# Substitutions in a nanobody against DsrE

The target is the sulfur reduction protein DsrE from the Terrabacteria group.

Target sequence: MDSQRVKIAFLIITDDVQRATPGLVMATRLKVNRGADVRVLFFGPGVKLASSGAIDEQLTAMREAGLVPTACTANADQYGVRAEIDSRPIERLAAGAEVAAYATEGYTVLSF

Starting nanobody, numbered sequentially along the chain: EVQLVESGGGVVQPGGSLRLSCAASGFTLSDYYMYWYRQAAGIERELIASITVSGVTLYVDSVKGRFTISRDNSENTMYLQMNSLRAEDTGLYYCARKPFQKGRGRLAKLYWGQGTLVTVSS

Here is the predicted structure of the unmutated complex.
């Protein structure tokens, strides 16, 4: 584990910034400090959090680390926040296909 | 001139309620992300509730179900209804705004009100 490239996906479901922030910081640190293959997906209420401005510092840090998170298009539409998501360095996609890709490609998934 | 003025703080017993107001002037409140933060003694300010330009509300878990953020666009005022107050809710409560900007990799700066004190004490 320690000597091999880590493949880890962070699934951010919570809309609580205090719960989400440790996961987002860890995702960035794994990318920068361990050279990990990291994915971040906002899903469910996590899409509301990503749209809120409350985690923009973390989104900026991820972008600077070369990590572009993704967000569920269906949830963005459900909550009426597509424009807010699109104004940020976040790529929208179909979450079901993305999660299936995590399983197929051997990512360990952590959820927050 | 841009101003945010909080009011409605005070002393209340545990289990009580307070309604905080944040009166905005110099800008249209509904064009901005709006936030409530609180600061307990010796701790950094922490976000507790937000409302997006589109009206989507979010809360930290410690206040969910007890606090409600809202806005009245005709009065250019944001509110925080606080019910079932606990001793740990004691602190200074600030409203803040953040502009809606397209993602450019820079942090937008929060503009802060002056705060209103809430004390929950038996």
């Amino acid at each position: 584990m320690d000597s091999q490239r880590v493949k880890i996906a962070f699934l951010i479901i919570t809309d609580d910034v205090q719960r989400a922030t440790p996961g987002l910081v860890m995702a960035t640190r794994l990318k920068v400090n361990r050279g990990a293959d990291v994915r971040v997906l906002f899903f469910g209420p996590g899409v509301k959090l990503a749209s809120s401005g409350a985690i923009d510092e973390q989104l900026t840090a991820m972008r600077e680390a070369g990590l572009v998170p993704t967000a569920c298009t269906a949830n963005a539409d459900q909550y009426g926040v597509r424009a807010e998501i699109d104004s940020r360095p976040i790529e929208r996609l179909a979450a079901g296909a993305e999660v299936a890709a995590y399983a197929t490609e051997g990512y360990t998934v952590l959820s927050f | 001139e841009v101003q945010l003025v909080e009011s409605g703080g005070g002393v209340v017993q545990p289990g009580g309620s307070l309604r905080l107001s944040c009166a905005a002037s110099g800008f249209t409140l509904s064009d901005y992300y709006m936030y409530w933060y609180r600061q307990a003694a010796g701790i950094e300010r922490e976000l507790i509730a937000s409302i997006t330009v589109s009206g989507v509300t979010l809360y930290v878990d410690s206040v969910k179900g007890r606090f409600t953020i809202s806005r009245d666009n005709s009065e250019n005022t944001m509110y925080l209804q606080m019910n079932s107050l606990r001793a740990e809710d004691t602190g200074l409560y600030y409203c803040a705004r953040k502009p809606f900007q397209k993602g450019r990799g820079r942090l937008a700066k929060l503009y802060w009100g002056q705060g209103t004190l809430v004390t929950v004490s038996s």

All structures and outcomes here are computational predictions, and none has been confirmed by experiment.

## Y33->F

Problem: What does Y33->F, in the binder's CDR1, do to the starting design?

Solution: The variant underperforms by a wide margin in silico. Binder Y33 rests against target S52 and hydrogen-bonds to target R88. Phenylalanine lacks the hydroxyl, and the model can no longer place the binder reliably, which suggests that this particular design depends on the bond. The start remains the baseline.

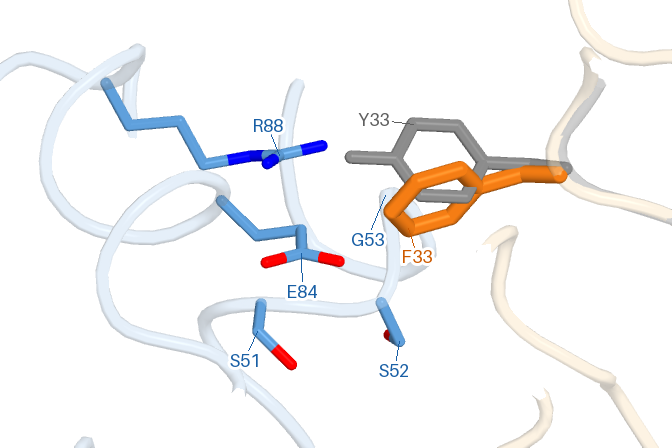
Y33->F overlaid on the earlier pose near target S52, E84 and R88, with the old side chain gray, the new one orange and target residues blue. Throughout, dashed lines are the polar contacts of just the one model drawn; some don't hold up in repeat predictions, and the text doesn't count them.

## V53->P

Problem: How does the binder respond to V53->P in CDR2?

Solution: It far outperforms the baseline in silico. Neither residue makes a lasting target contact, but CDR3 gains some: binder Q101 meets target S87, and binder R104 hydrogen-bonds to the backbone of target D86 and R88. Proline restricts backbone motion, so it may help indirectly by holding CDR2 in a suitable shape. P53 is carried forward.

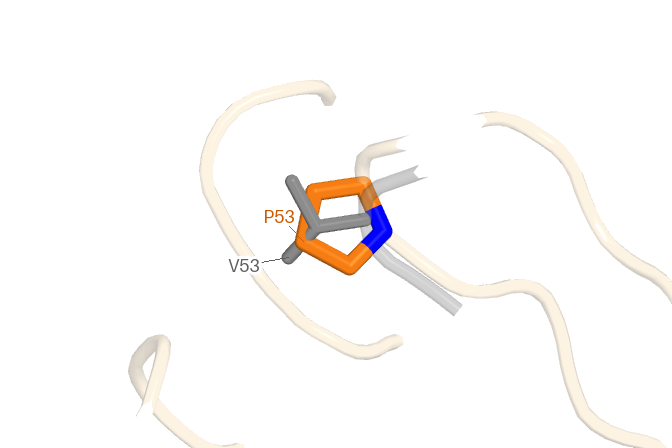
V53->P, with no target residue near enough to draw.

## L58->E

Problem: What follows from L58->E in the binder's CDR2?

Solution: The design underperforms severely in silico. Binder L58 lies against target D15, K48 and L49, whereas the glutamate variant has no dependable predicted pose. A negative charge is plausibly a poor match for nonpolar L49 and acidic D15 on the target. Leucine stays.

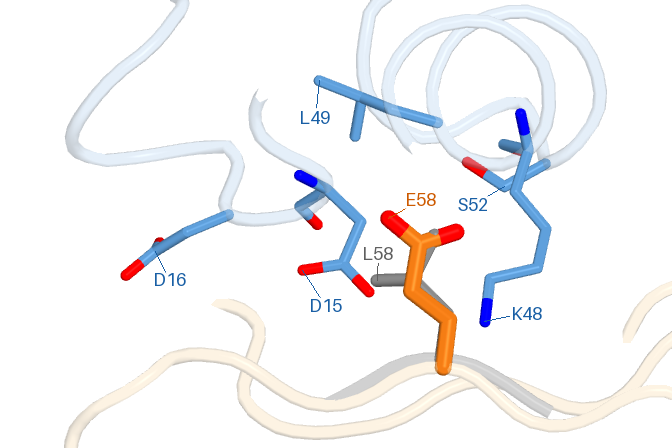
L58->E overlaid on the earlier pose, beside target D15, K48 and L49.

## T52->H

Problem: How does T52->H, also in the binder's CDR2, fare?

Solution: It falls far below the baseline in silico and is dropped. Binder T52 only grazes target S51, S52 and E84, yet with histidine the placement of the binder becomes uncertain. There may be too little room here for a ring.

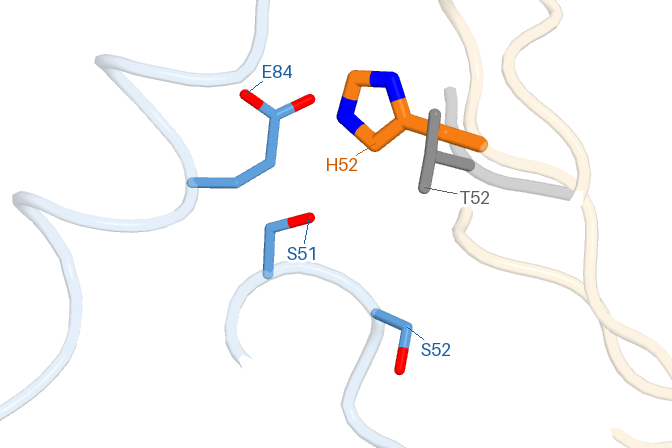
T52->H superimposed on the earlier pose, with target S51, S52 and E84.

## F100->P

Problem: What is the effect of F100->P in the binder's CDR3?

Solution: The variant roughly matches the baseline in silico. Binder F100 sits against target A83 and E84, contacts that proline gives up. Binder Q101 loses its backbone hydrogen bond to target S87 but gains contact with target R88. That shift, or a stiffer loop, may offset the missing ring. The baseline keeps F100.

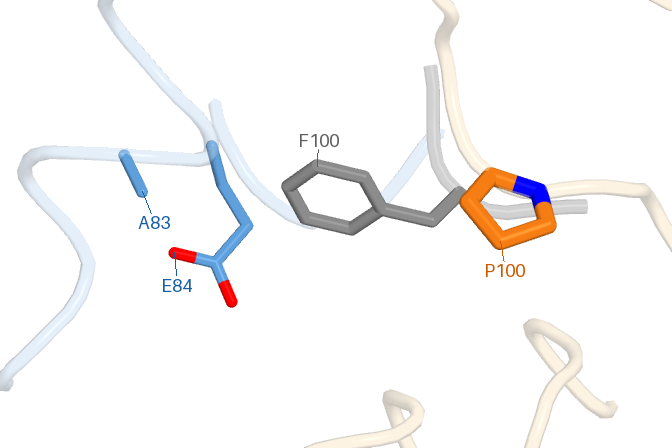
F100->P next to target A83 and E84.

## R104->N

Problem: Where does R104->N, in the binder's CDR3, leave the design?

Solution: It stays about level in silico. Binder R104 forms a salt bridge with target E91 and hydrogen bonds with target R63, D86, R88 and I90, while asparagine holds no consistent contact. Binder Q101 also lets go of target S87, and binder L107 picks up target T60. The contacts do not explain why so much can be lost at so little cost. R104 is retained.

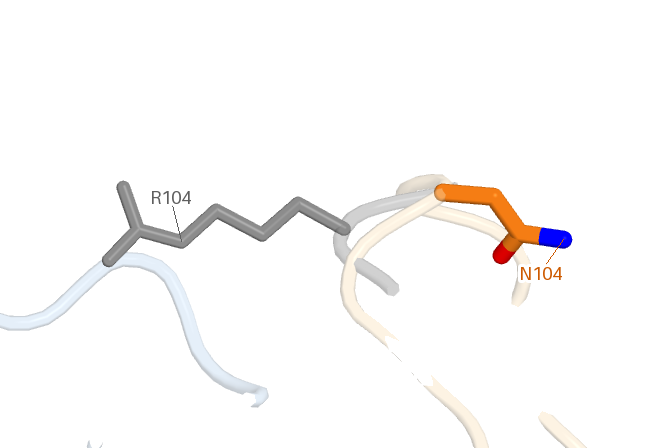
R104->N with the old binder overlaid on the new pose and no target residue within drawing range.

## G103->W

Problem: How does G103->W in the binder's CDR3 compare with the baseline?

Solution: Tryptophan outperforms glycine in silico. Binder G103 only brushes target S87, whereas W103 lies against target R63 and P89 and makes a backbone-to-backbone hydrogen bond with target S87. A broad ring suits the nonpolar surface of proline, which probably contributes. Elsewhere, binder S54 gains hydrogen bonds to target G80 and E84, although framework contacts with target D16 and V17 lapse. W103 joins the baseline.

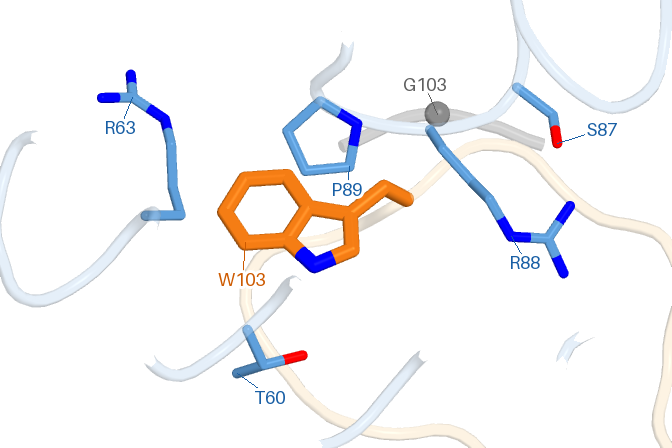
G103->W with the old binder overlaid on the new pose, near target R63, S87 and P89.

## S54->T

Problem: What happens with S54->T in the binder's CDR2?

Solution: Performance in silico is essentially unchanged. Binder S54 hydrogen-bonds to target E84 and the backbone of target G80. Threonine, with its extra methyl group, only skims them, while binder V60 gains contact with target D16. Serine's exact bonding pattern appears dispensable, but the baseline stays as it is.

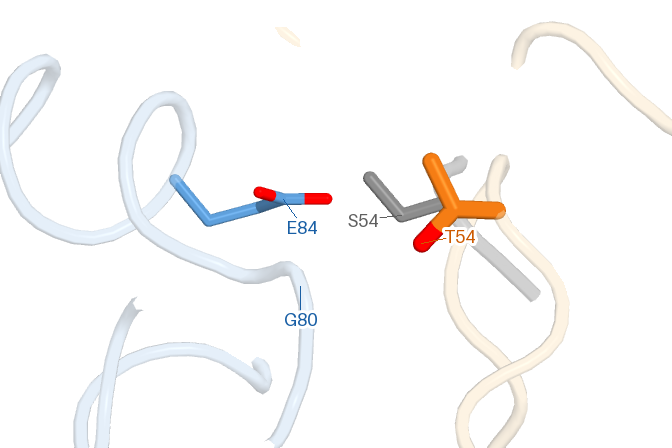
S54->T alongside target G80 and E84.

## W103->K

Problem: What does W103->K do in the binder's CDR3?

Solution: This variant underperforms in silico. Lysine makes only glancing contact with target S87, giving up tryptophan's backbone bond there and its packing against target R63 and P89. Binder S54 also loses its recently gained hydrogen bonds. A slender, charged chain seems unable to replace the broad ring, so W103 remains.

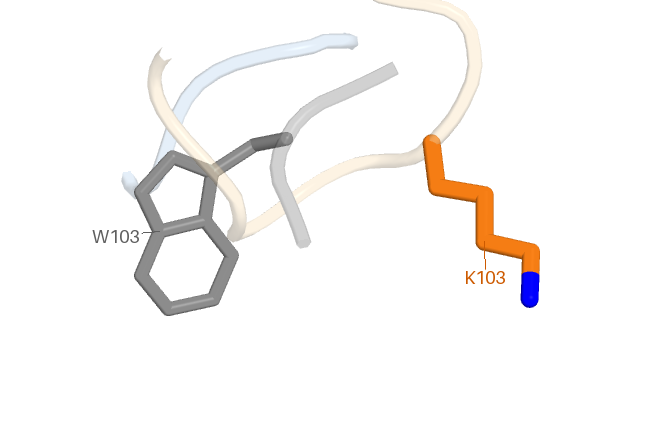
W103->K with the old binder superimposed on the new pose and no target residue close enough to show.

## V56->Y

Problem: How does the design take V56->Y in the binder's CDR2?

Solution: It underperforms heavily in silico. Both residues touch target K48 and V81, so the direct contacts do not explain the drop. Binder S54 loses some hydrogen bonding to target G80 and E84, while the framework gains contacts with target D16 and V17. The larger ring may shift how the binder sits. Valine is kept.

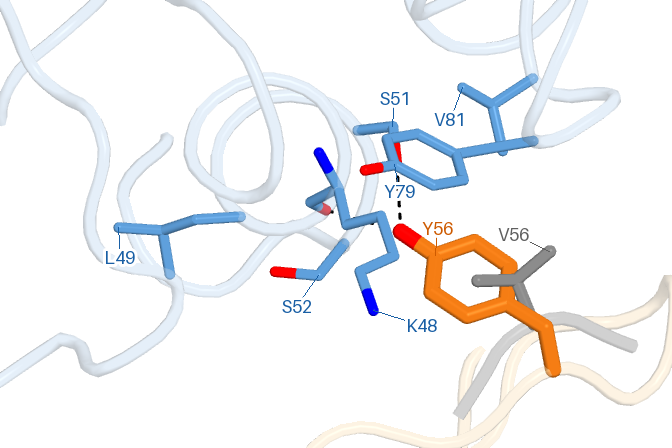
V56->Y among target K48, L49, Y79 and V81.

## L58->Y

Problem: What comes of L58->Y in the binder's CDR2?

Solution: The result in silico is far worse than the baseline. Tyrosine keeps leucine's contacts with target D15 and L49, bonds to the D15 backbone and reaches target S52 and A54, but it loses target K48. Binder Y33 and Y35 both lose contacts with target S52, so the ring may be disrupting its neighbors. L58 stays.

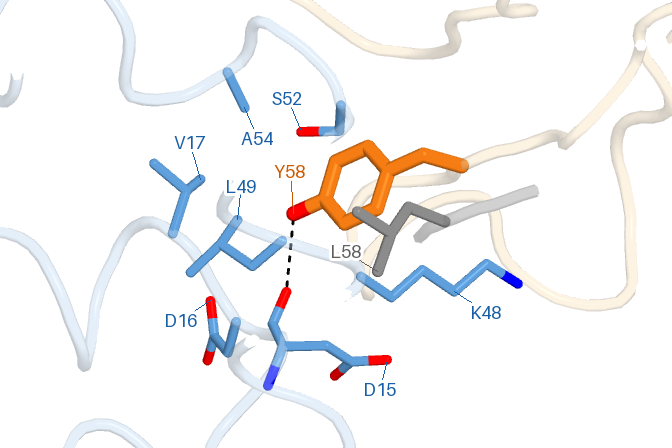
L58->Y with target D15, K48, L49, S52 and A54.

## F100->S

Problem: How does F100->S in the binder's CDR3 perform?

Solution: Serine greatly underperforms phenylalanine in silico. Its side chain does not maintain the packing against target A83 and E84, and binder S54 loses part of its bonding to target G80 and E84. Proline also gives up that packing without a penalty, so the difference may lie in serine leaving the loop more flexible. The substitution is set aside.

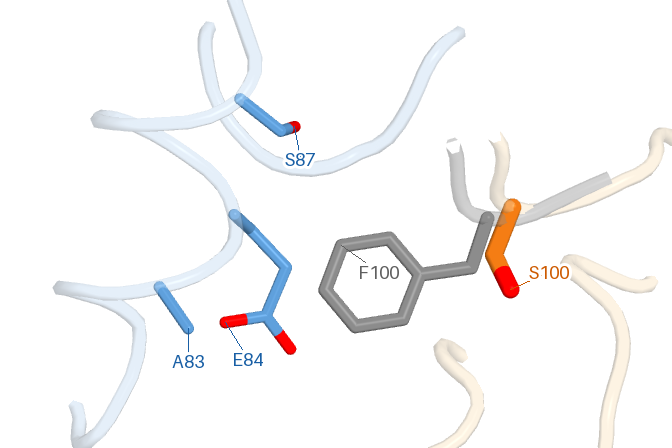
F100->S near target A83, E84 and S87.

## F100->M

Problem: What about F100->M at the same binder position?

Solution: Methionine underperforms the baseline in silico, though less severely than serine. Despite being hydrophobic, it does not take over the ring's contacts with target A83 and E84, and binder S54 loses the same bonds as in the serine variant. Rigidity may matter more here than nonpolar character alone. F100 remains.

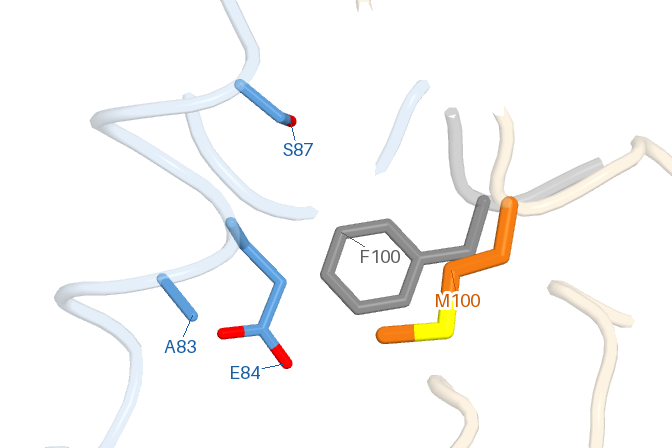
F100->M beside target A83, E84 and S87.

## L107->A

Problem: What does L107->A in the binder's CDR3 bring?

Solution: The variant outperforms the baseline in silico. Alanine keeps leucine's contacts with target D56 and E57 and adds a hydrogen bond from its backbone to target T60. Binder W103 leaves target R63 and settles against target D56, L59 and T60. The smaller side chain may let the loop nestle closer to this helix. A107 is carried forward.

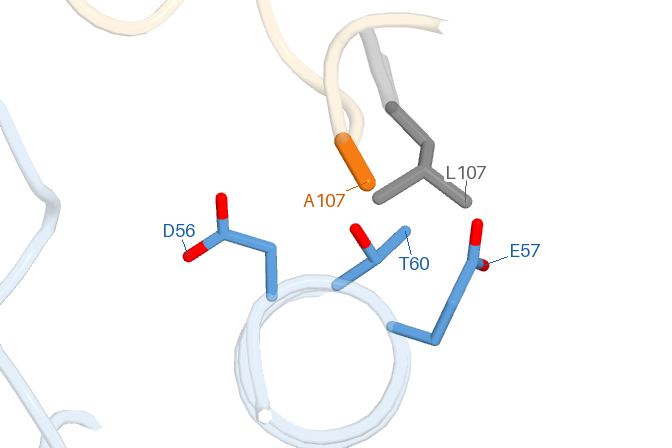
L107->A facing target D56, E57 and T60.

## L58->F

Problem: How does L58->F in the binder's CDR2 measure up?

Solution: In silico, it underperforms by a large margin. Phenylalanine still touches target D15 and L49 but, like tyrosine, trades target K48 for target S52. Binder D61 also loses its packing and backbone hydrogen bond with target D16. Since both aromatic residues fare badly, ring shape is a likelier cause than tyrosine's hydroxyl. Leucine is retained.

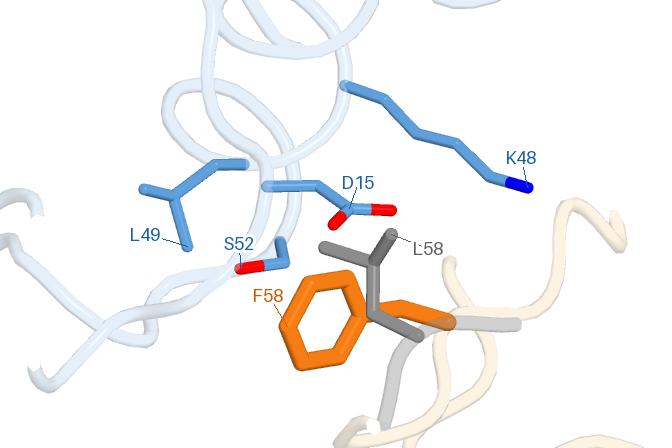
L58->F amid target D15, K48, L49 and S52.

## S54->T with A107 present

Problem: What does S54->T in CDR2 do now that the binder carries A107?

Solution: It again runs about even with the baseline in silico. Threonine keeps a hydrogen bond to target E84 but lacks serine's backbone bond to that residue and its bond to target G80. Binder L47 and V60 gain contacts with target V17 and D16, respectively, which may compensate. S54 stays.

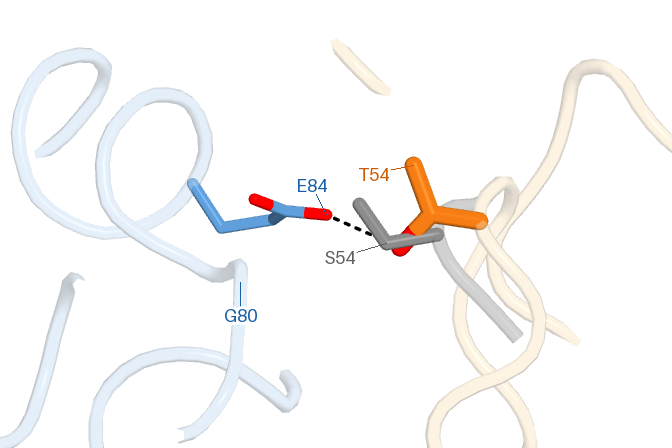
S54->T shown with target G80 and E84.

## Y33->F with P53, W103 and A107 present

Problem: How does Y33->F in the binder's CDR1 fare on this baseline?

Solution: The two designs perform about equally in silico. Phenylalanine keeps tyrosine's contacts with target S52 and E84, and rests against target R88 instead of hydrogen-bonding to it. The same substitution is very costly in the starting design, so the intervening changes may together make the interface less reliant on the hydroxyl. The baseline keeps Y33.

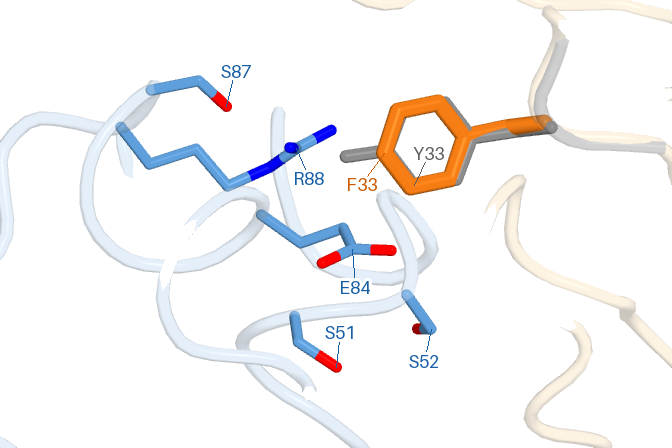
Y33->F surrounded by target S52, E84, S87 and R88.

## V53->P + G103->W + L107->A

The best design overall carries V53->P + G103->W + L107->A. It far outperforms the start in silico, and its interface is predicted with confidence.

Final sequence: EVQLVESGGGVVQPGGSLRLSCAASGFTLSDYYMYWYRQAAGIERELIASITPSGVTLYVDSVKGRFTISRDNSENTMYLQMNSLRAEDTGLYYCARKPFQKWRGRAAKLYWGQGTLVTVSS

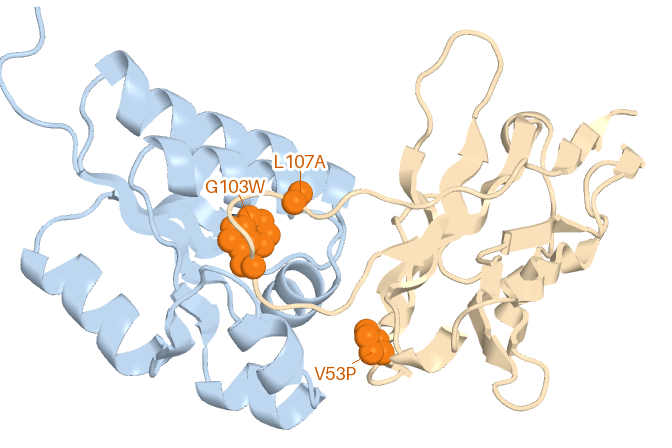
The whole final complex, with the target pale blue, the binder pale orange and the side chains that differ from the start as orange spheres.

## What DsrE wants from a binder

In the binder's CDR3, the predictions favor a large aromatic residue at 103 and a small one at 107. Binder W103 covers target D56, L59, T60, R88 and P89, while the backbone of binder A107 bonds to target T60. Binder position 100 does best with phenylalanine or proline, and worse with serine or methionine.

In CDR2, they favor proline at 53, probably for loop shape, and compact side chains facing the target. Binder V56 fits against target K48 and V81, and binder L58 against target D15, K48 and L49. Either serine or threonine serves at binder position 54, near target E84. The binder substitutions to avoid are histidine at 52, tyrosine at 56, and glutamate, tyrosine or phenylalanine at 58.

In CDR1, tyrosine is the safer residue at 33, where it meets target S52, E84 and R88, although phenylalanine suffices in the best design. The modelled interface also has a hydrogen bond from binder Y35 to the backbone of target S52, and salt bridges from binder K64 and K98 to target D15 and D56, respectively, but no variant tests those positions. Overall, the predictions favor side chains that fit the available space over those that simply add contacts.